Mutating a nanobody against 5-formyltetrahydrofolate cyclo-ligase

The target is 5-formyltetrahydrofolate cyclo-ligase from Sphingomonas: MAVPSPPAPDKSALRAAARAARAALGESRPVIAPRPELLSLLAPGLTIATYAPMGGEADPAPLASAAVAAGCALALPHVIDRPTPIRFLRWREDDALVAGPFGLQQPVDHMEEVAPDLILTPLVAFDRTLARLGQGAGHYDRAFARYPAAHRIGVAFCVQEVDRLPTDPWDMPLHAIITEREWITA

The starting nanobody, numbered sequentially rather than by an antibody scheme, is: DVQLVESGGGLVQPGGSLRLSCAYSGSTVSDYQTDWYRQAPGKERELVAGIGRSRILGADSTNYADSVKGRFTISRDSAKNTVYLQMNSLKPEDTAVYYCNAFRTARGRLLYYWGQGTQVTVSS

Predicted structure:
Amino acid sequence: MAVPSPPAPDKSALRAAARAARAALGESRPVIAPRPELLSLLAPGLTIATYAPMGGEADPAPLASAAVAAGCALALPHVIDRPTPIRFLRWREDDALVAGPFGLQQPVDHMEEVAPDLILTPLVAFDRTLARLGQGAGHYDRAFARYPAAHRIGVAFCVQEVDRLPTDPWDMPLHAIITEREWITA
Amino acid sequence: DVQLVESGGGLVQPGGSLRLSCAYSGSTVSDYQTDWYRQAPGKERELVAGIGRSRILGADSTNYADSVKGRFTISRDSAKNTVYLQMNSLKPEDTAVYYCNAFRTARGRLLYYWGQGTQVTVSS
């Protein structure tokens, strides 16, 4: 008889470990620079959803700037509350942000709602199968379901990689992950 | 202006099949993400399936709710300006009003349209 596989690691423990690895970078956090593989996806007229990093999240600003230089428009997530799906609101670099729920900085709520073509996605941990572990609110999972045609790019430091994340069959994996060291695809 | 007209609903026995249509007028179907939602009595509207063209990959991207995977197939016929939902192996819990929804960004803002719905009843 086959021996049962050991249980998958607890998501809470994986978040704690990945946050600790990220915090250990301190003020020497590397820049996540646009790589040729990302640049090849950008074209005039696309809308690129970026984010305002919270806590120790990898800063997507260099990627957002590259998108603007390529003729893309930017959007930021706008959160009302946990059960309400996020919206992506048009945002130009240096537009003022306002405080939102959960410590987020977000666009003012009268900016135009848009559907993104590519979503730069924050994460706590990832693995080589392009699974991601977020903060636990499920906002990006619901955004991926709402905009399934959008290209999904994780932005992370290499220290946030784990061997294997627990996944569910309904999870929508990323298309790629960009770190300070590499572009990871399936 | 864009209008969506659903058709193909009806009464069917468990295990049966139906094909729903969402016909576009006033615009081209391939410019939009098209989703099917359903709403059973007393329940919230839920996403069933969606189809859209990835502007990055240049190909269709589809998605399905877990409850319908393997049984339902969404497709688009650009020549007929129509999105189809082929529903096979129907179960009583698939009974609902099915709505077609379309959206895209145009001129820097989200445009969003709903059809009026078509009833699907699965009854033994």

Every structure and every effect on binding described here is computed rather than measured.

The first candidate puts G52A and S54K into CDR2 and is expected to be a much weaker binder than the starting design, our baseline. Both original residues only graze target A149, and the mutant has no reliable placement on the target. There may be too little room for the larger side chains, but the contacts do not establish that.

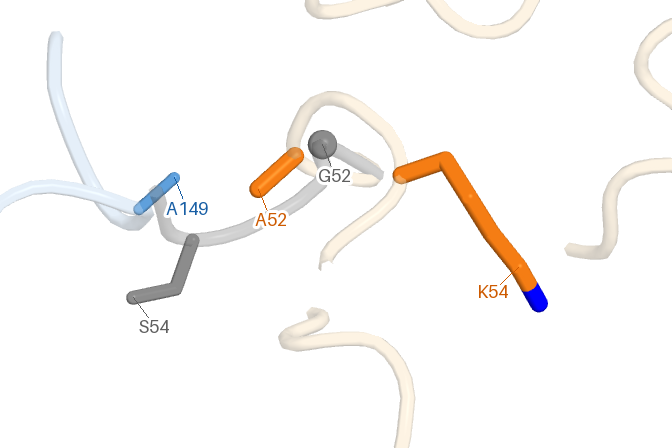
G52A and S54K near target A149, overlaid on the baseline pose, with old side chains in gray, new ones in orange and target residues in blue. Each close-up shows one of several predicted models, with close polar atoms joined by dashes; some don't hold up in repeat predictions, and the text doesn't count them.

R53D with I56W, also in CDR2, is predicted to diminish binding sharply. Binder R53 merely brushes target A149, whereas I56 rests against target L41 and H151. No dependable complex emerges. An indole could be too bulky for the isoleucine's site, although the charge reversal at 53 may contribute.

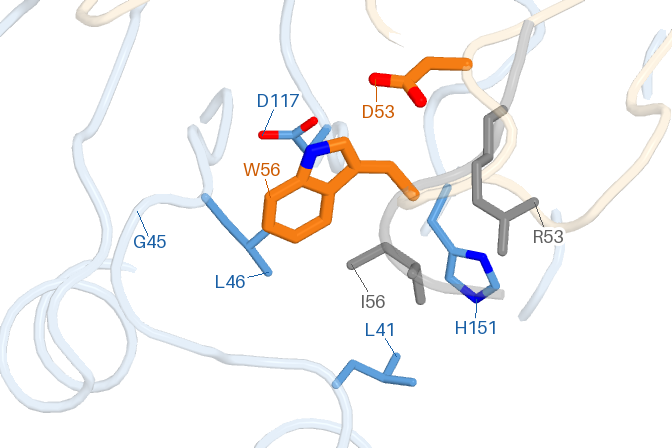
R53D and I56W on the baseline pose, with target L41, G45, L46, D117 and H151.

Pairing L57E in CDR2 with T105V in CDR3 is strongly disfavored by the calculation. In the baseline, L57 lies against target H151, while T105 touches target V114 and hydrogen bonds to the backbone of A115. Glutamate puts a charge where a hydrocarbon was, and valine removes a hydroxyl, but without a trustworthy mutant pose we cannot tell which matters.

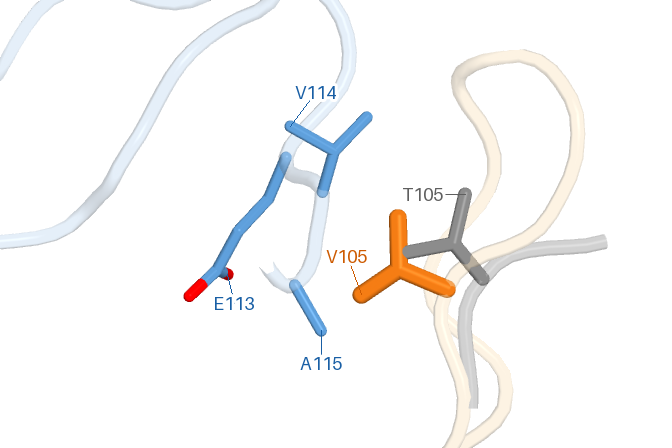
T105V on the baseline pose, beside target E113, V114 and A115.

The CDR2 mutations G52K and I56M are expected to give a far weaker binder. A long, charged side chain replaces the glycine near target A149, and a flexible methionine replaces the branched isoleucine against target L41 and H151. The model cannot place this candidate reliably, so keeping position 56 hydrophobic is not sufficient here.

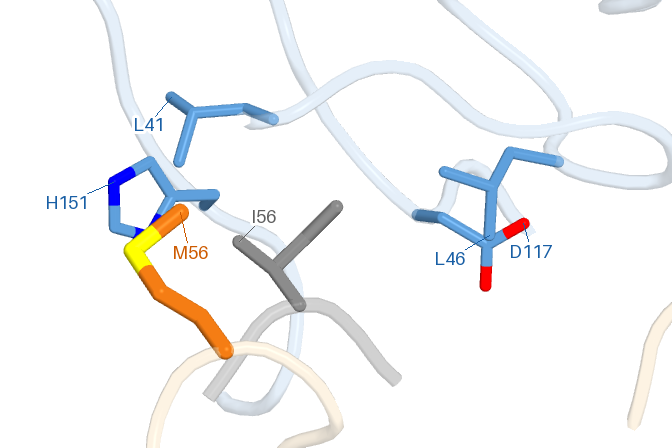
I56M on the baseline pose, among target L41, L46, D117 and H151.

Mutating the CDR2 neighbors together, R55Y and I56K, is predicted to diminish binding greatly. Binder R55 forms a salt bridge with target D117, hydrogen bonds to the backbone of G45 and leans on L46. Tyrosine cannot supply that charge, and lysine brings one into the largely nonpolar site of I56. Either could explain why no convincing pose is found.

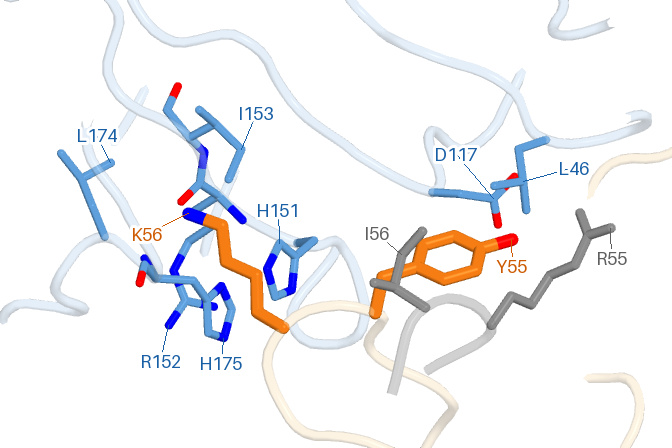
R55Y and I56K on the baseline pose, with target residues including L46, D117, H151 and H175.

The calculation strongly disfavors Q33L in CDR1 combined with L110D in CDR3. Binder Q33 sits against target P148, and L110 lies along target E113, V114 and A115, with a main-chain hydrogen bond to E113. The mutant's placement is uncertain. An aspartate beside target E113 might be repelled, but its effect is not separable from the loss of the glutamine.

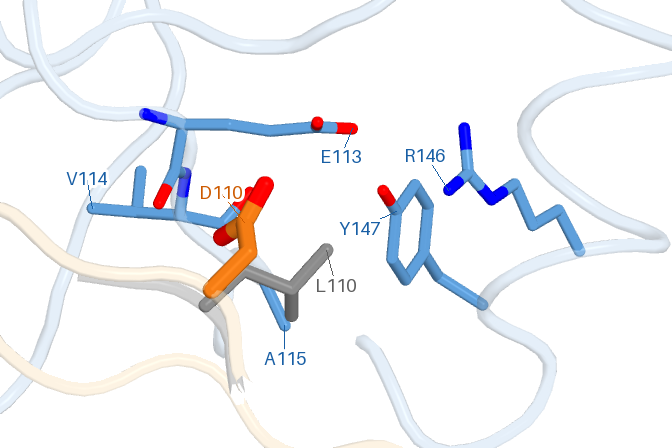
L110D on the baseline pose, with target E113, V114, A115, R146 and Y147.

With I56T in CDR2 and Y112F in CDR3, the nanobody is expected to be a much weaker binder. Binder Y112 only skims target R146, so the likelier cause is threonine, which offers less nonpolar surface than isoleucine to target L41 and H151. That remains an inference, as the candidate has no reliable pose.

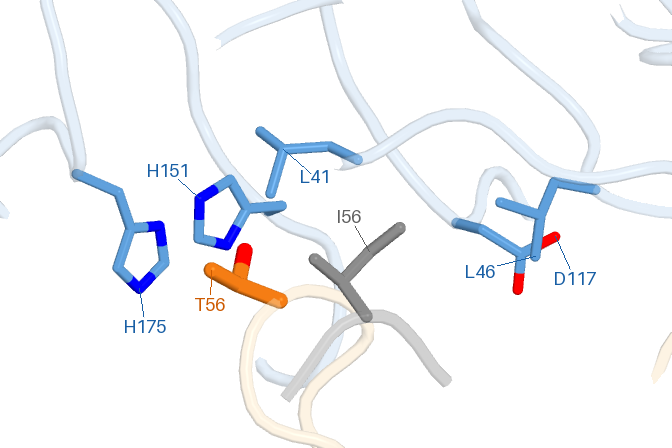
I56T on the baseline pose, with target L41, L46, D117, H151 and H175.

Next come I56S in CDR2 and T105Y, R109T and L110N in CDR3, together predicted to diminish binding severely. Serine trims the side chain facing target L41 and H151, while the other mutations alter the residues lining target E112 through A115. Disturbing both patches at once plausibly explains why the model settles on no clear arrangement.

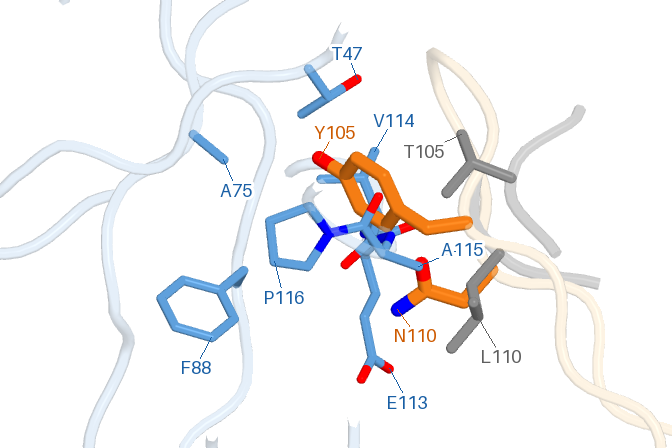
T105Y and L110N on the baseline pose, with target residues including E113, V114, A115 and P116.

Q33K in CDR1 plus G108K in CDR3 is heavily disfavored. The glutamine touches target P148, and the glycine passes lightly over target E112, E113 and V114. Lysine might seem suited to those glutamates, yet no credible complex results. Perhaps the loop needs glycine's backbone freedom, or position 33 cannot accommodate a charge.

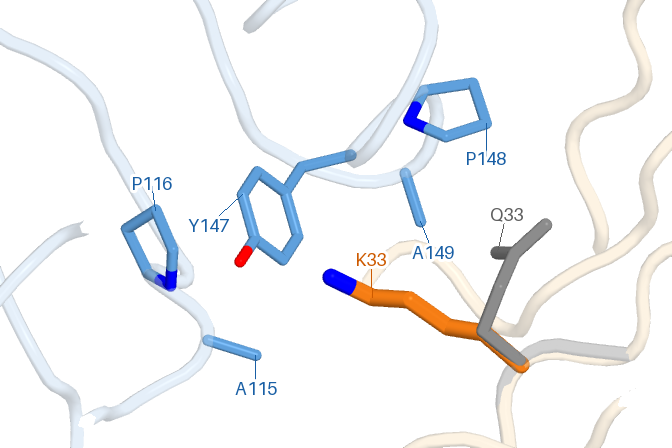
Q33K on the baseline pose, near target A115, P116, Y147, P148 and A149.

T28I in CDR1 and Y112Q in CDR3 are predicted to boost binding. Where the tyrosine only skimmed target R146, the flexible glutamine hydrogen bonds to it, and binder F103 now also rests against that arginine. Position 28 makes no persistent contact before or after, which points to Q112, though neither mutation is tested alone. Both enter the baseline.

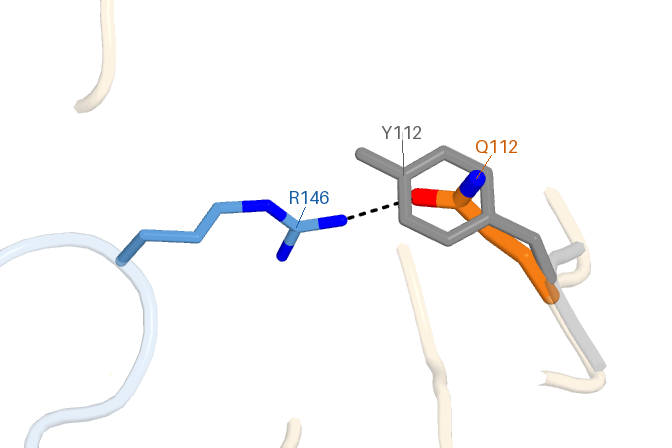
Y112Q beside target R146.

Adding N101E and Q112D in CDR3 is expected to make a stronger binder again. Binder N101 scarcely reached target R146, but the longer, negatively charged E101 forms a salt bridge with it. D112 gives up the glutamine's hydrogen bond and has no lasting contact. The new ion pair probably outweighs that loss, and this candidate becomes the baseline.

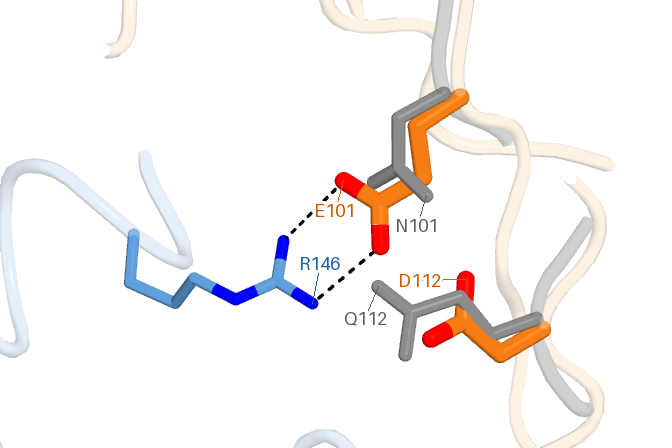
N101E and Q112D with target R146.

The reversion I28T in CDR1, together with L110A in CDR3, is strongly disfavored by the calculation. Binder I28 has no regular partner on the target, while L110 covers target E113 through A115. The mutant cannot be placed with confidence. Lost packing is a tempting explanation, but an effect on the conformation of either loop is also possible.

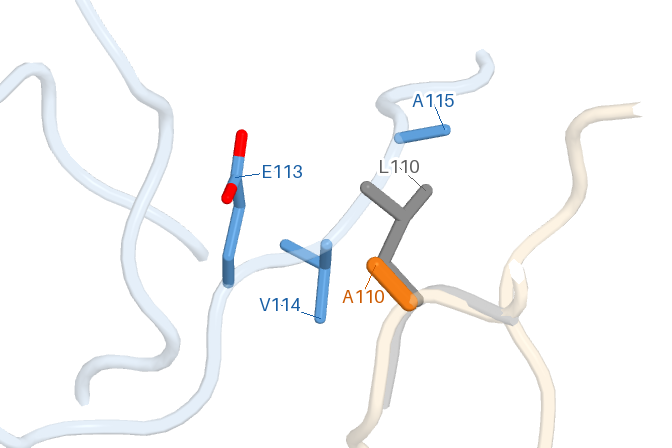
L110A on the baseline pose, beside target E113, V114 and A115.

Exchanging side chains within CDR3, F103L and L110F, leaves predicted binding about the same. L103 keeps target Y147 but loses A115 and R146, and F110 still touches target E113 and V114 without the main-chain hydrogen bond. Elsewhere, binder Q33 trades target P148 for a hydrogen bond to the R146 backbone, and binder S54 settles against target A149. Gains and losses seem to cancel, and the baseline stays.

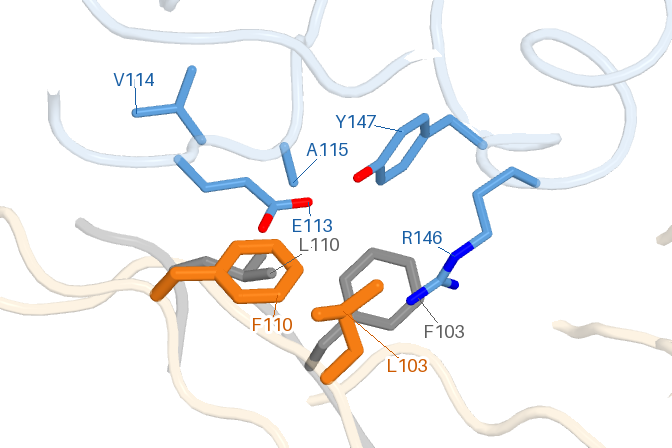
F103L and L110F with target E113, V114, A115, R146 and Y147.

The CDR3 pair T105V and L110G is favored by the calculation. Surprisingly, both positions lose their steady contacts with the target's E113 to A115 stretch. Binder R109 leaves target E112 and is now seen salt-bridging to E113, binder Q33 hydrogen bonds to the target R146 backbone, and binder S54 and I56 gain contact with target A149 and D117, respectively. Glycine may let the loop adopt a shape that alanine or aspartate would not, although its partner mutation differs too. Evidently neither the leucine nor the threonine hydroxyl is indispensable, and both mutations are carried forward.

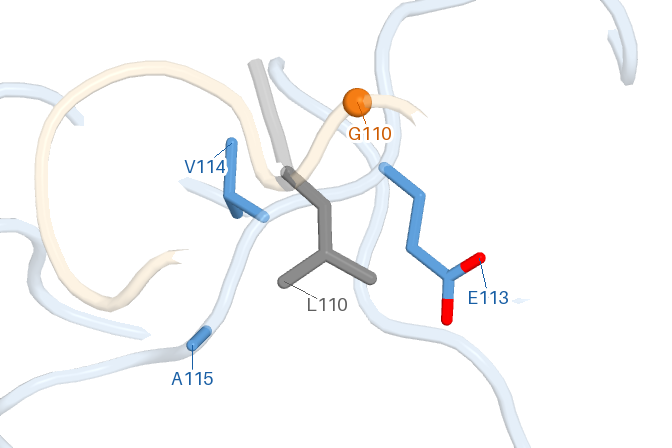
L110G beside target E113, V114 and A115.

F103D with R109H, both in CDR3, is expected to give a far weaker binder. Aspartate loses the phenyl ring's contacts with target R146 and Y147. Histidine only grazes target E113 and R146, where R109 had a salt bridge to E113 and a hydrogen bond to Y147. The nanobody shifts, breaking the salt bridge from its D35 to target R146, and new contacts made by binder A106 and R107 apparently do not compensate.

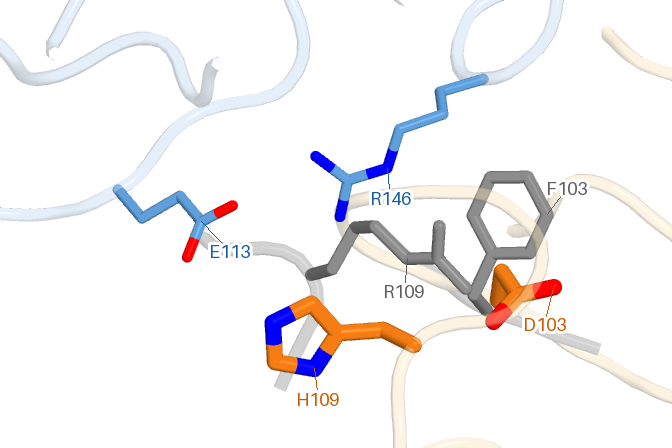
F103D and R109H with target E113 and R146, the baseline binder overlaid on the new pose.

D35H in CDR1 and S54I in CDR2 are predicted to diminish binding substantially. H35 touches target R146 and hydrogen bonds to the backbone there and at A145, but the salt bridge is gone. The larger I54 reaches target H151 as well as A149, while its neighbor R55 loses hold of target G45 and L46. The new contacts seem a poor exchange for the ion pair and the seating of R55.

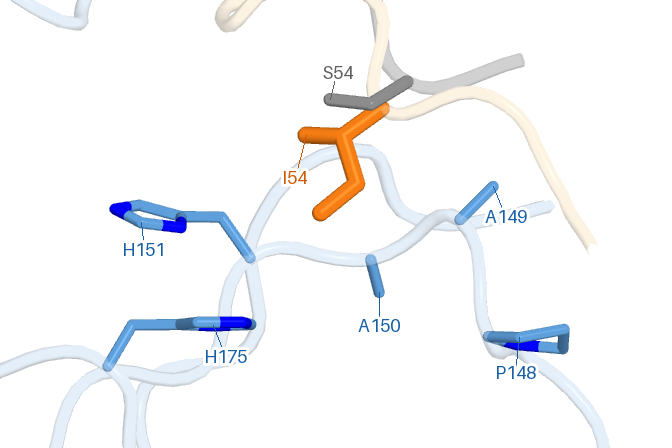
S54I with target P148, A149, A150, H151 and H175.

A candidate carrying I56D and L57Y in CDR2 with G108E and R109L in CDR3 is strongly disfavored. By now binder I56 nestles among target L41, L46, D117, L118 and H151, an unwelcoming place for a carboxylate. The CDR3 mutations add a negative charge and remove a positive one beside target E112 and E113. Both loops probably suffer, though there is no dependable pose to confirm it.

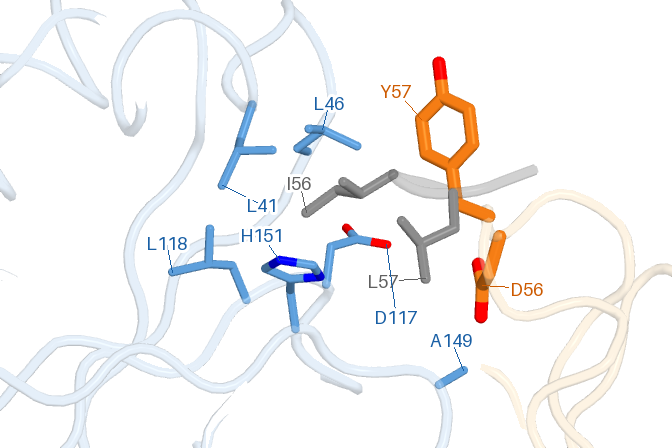
I56D and L57Y on the baseline pose, with target L41, L46, D117, L118, A149 and H151.

Combining R53Y and L57Q in CDR2 with E101N and R109K in CDR3 is predicted to boost binding. The mutated residues' own contacts do not explain this. Y53 brushes target A149 as the arginine did, Q57 loosens the contact with target H151, and N101 and K109 give up the salt bridges to target R146 and E113. Binder D35 also loses its bridge to R146. However, the pose shifts and lays binder V105 against target E113, V114 and A115, so the gain may come from the overall fit. All four mutations are kept.

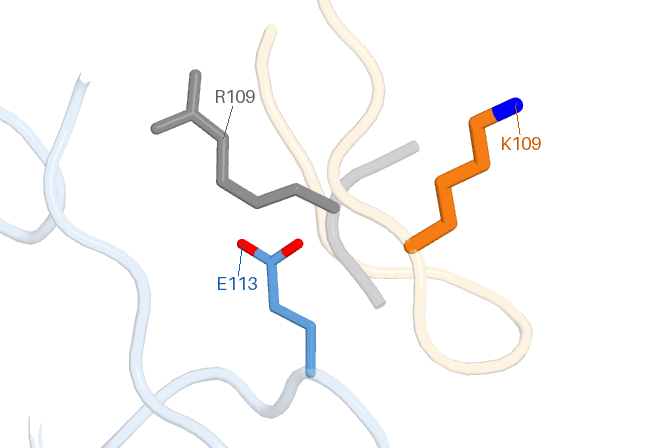
R109K near target E113, the baseline binder overlaid on the new pose.

This last candidate is the best design overall and is expected to be a much stronger binder than the start. It has a confidently modelled interface and carries T28I, R53Y, L57Q, T105V, R109K, L110G and Y112D: DVQLVESGGGLVQPGGSLRLSCAYSGSIVSDYQTDWYRQAPGKERELVAGIGYSRIQGADSTNYADSVKGRFTISRDSAKNTVYLQMNSLKPEDTAVYYCNAFRVARGKGLDYWGQGTQVTVSS

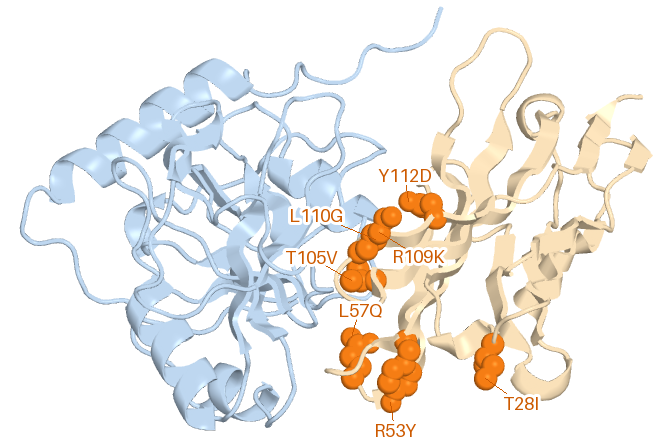
The final complex, with the target in pale blue, the binder in pale orange and side chains that differ from the start as orange spheres.

The predictions favor a binder anchored through CDR2 by arginine at 55, paired with target D117 and the G45 backbone, and a branched hydrophobic residue at 56, against target L41, L118 and H151. Every candidate replacing I56 is strongly disfavored, although each carries other mutations too. Binder Q33 rests on target P148, and the framework residues S61 and D66 add contacts with target A149 and P169.

In CDR3, the calculation favors a hydrophobic side chain at 103 against target Y147, either phenylalanine or, in one pairing, leucine. The best design lays a compact valine at 105 along target E113 to A115, with glycines at 108 and 110 hydrogen bonding to target E113 through their backbones. Each favored step also leaves target R146 with a polar or acidic partner, finally a salt bridge from binder D112. The predictions argue against polar, charged or oversized residues at 56, replacing R55, and acidic residues at 103, 108 or 110. Because the mutations always come in groups, these preferences are best read as applying to combinations within a given pose.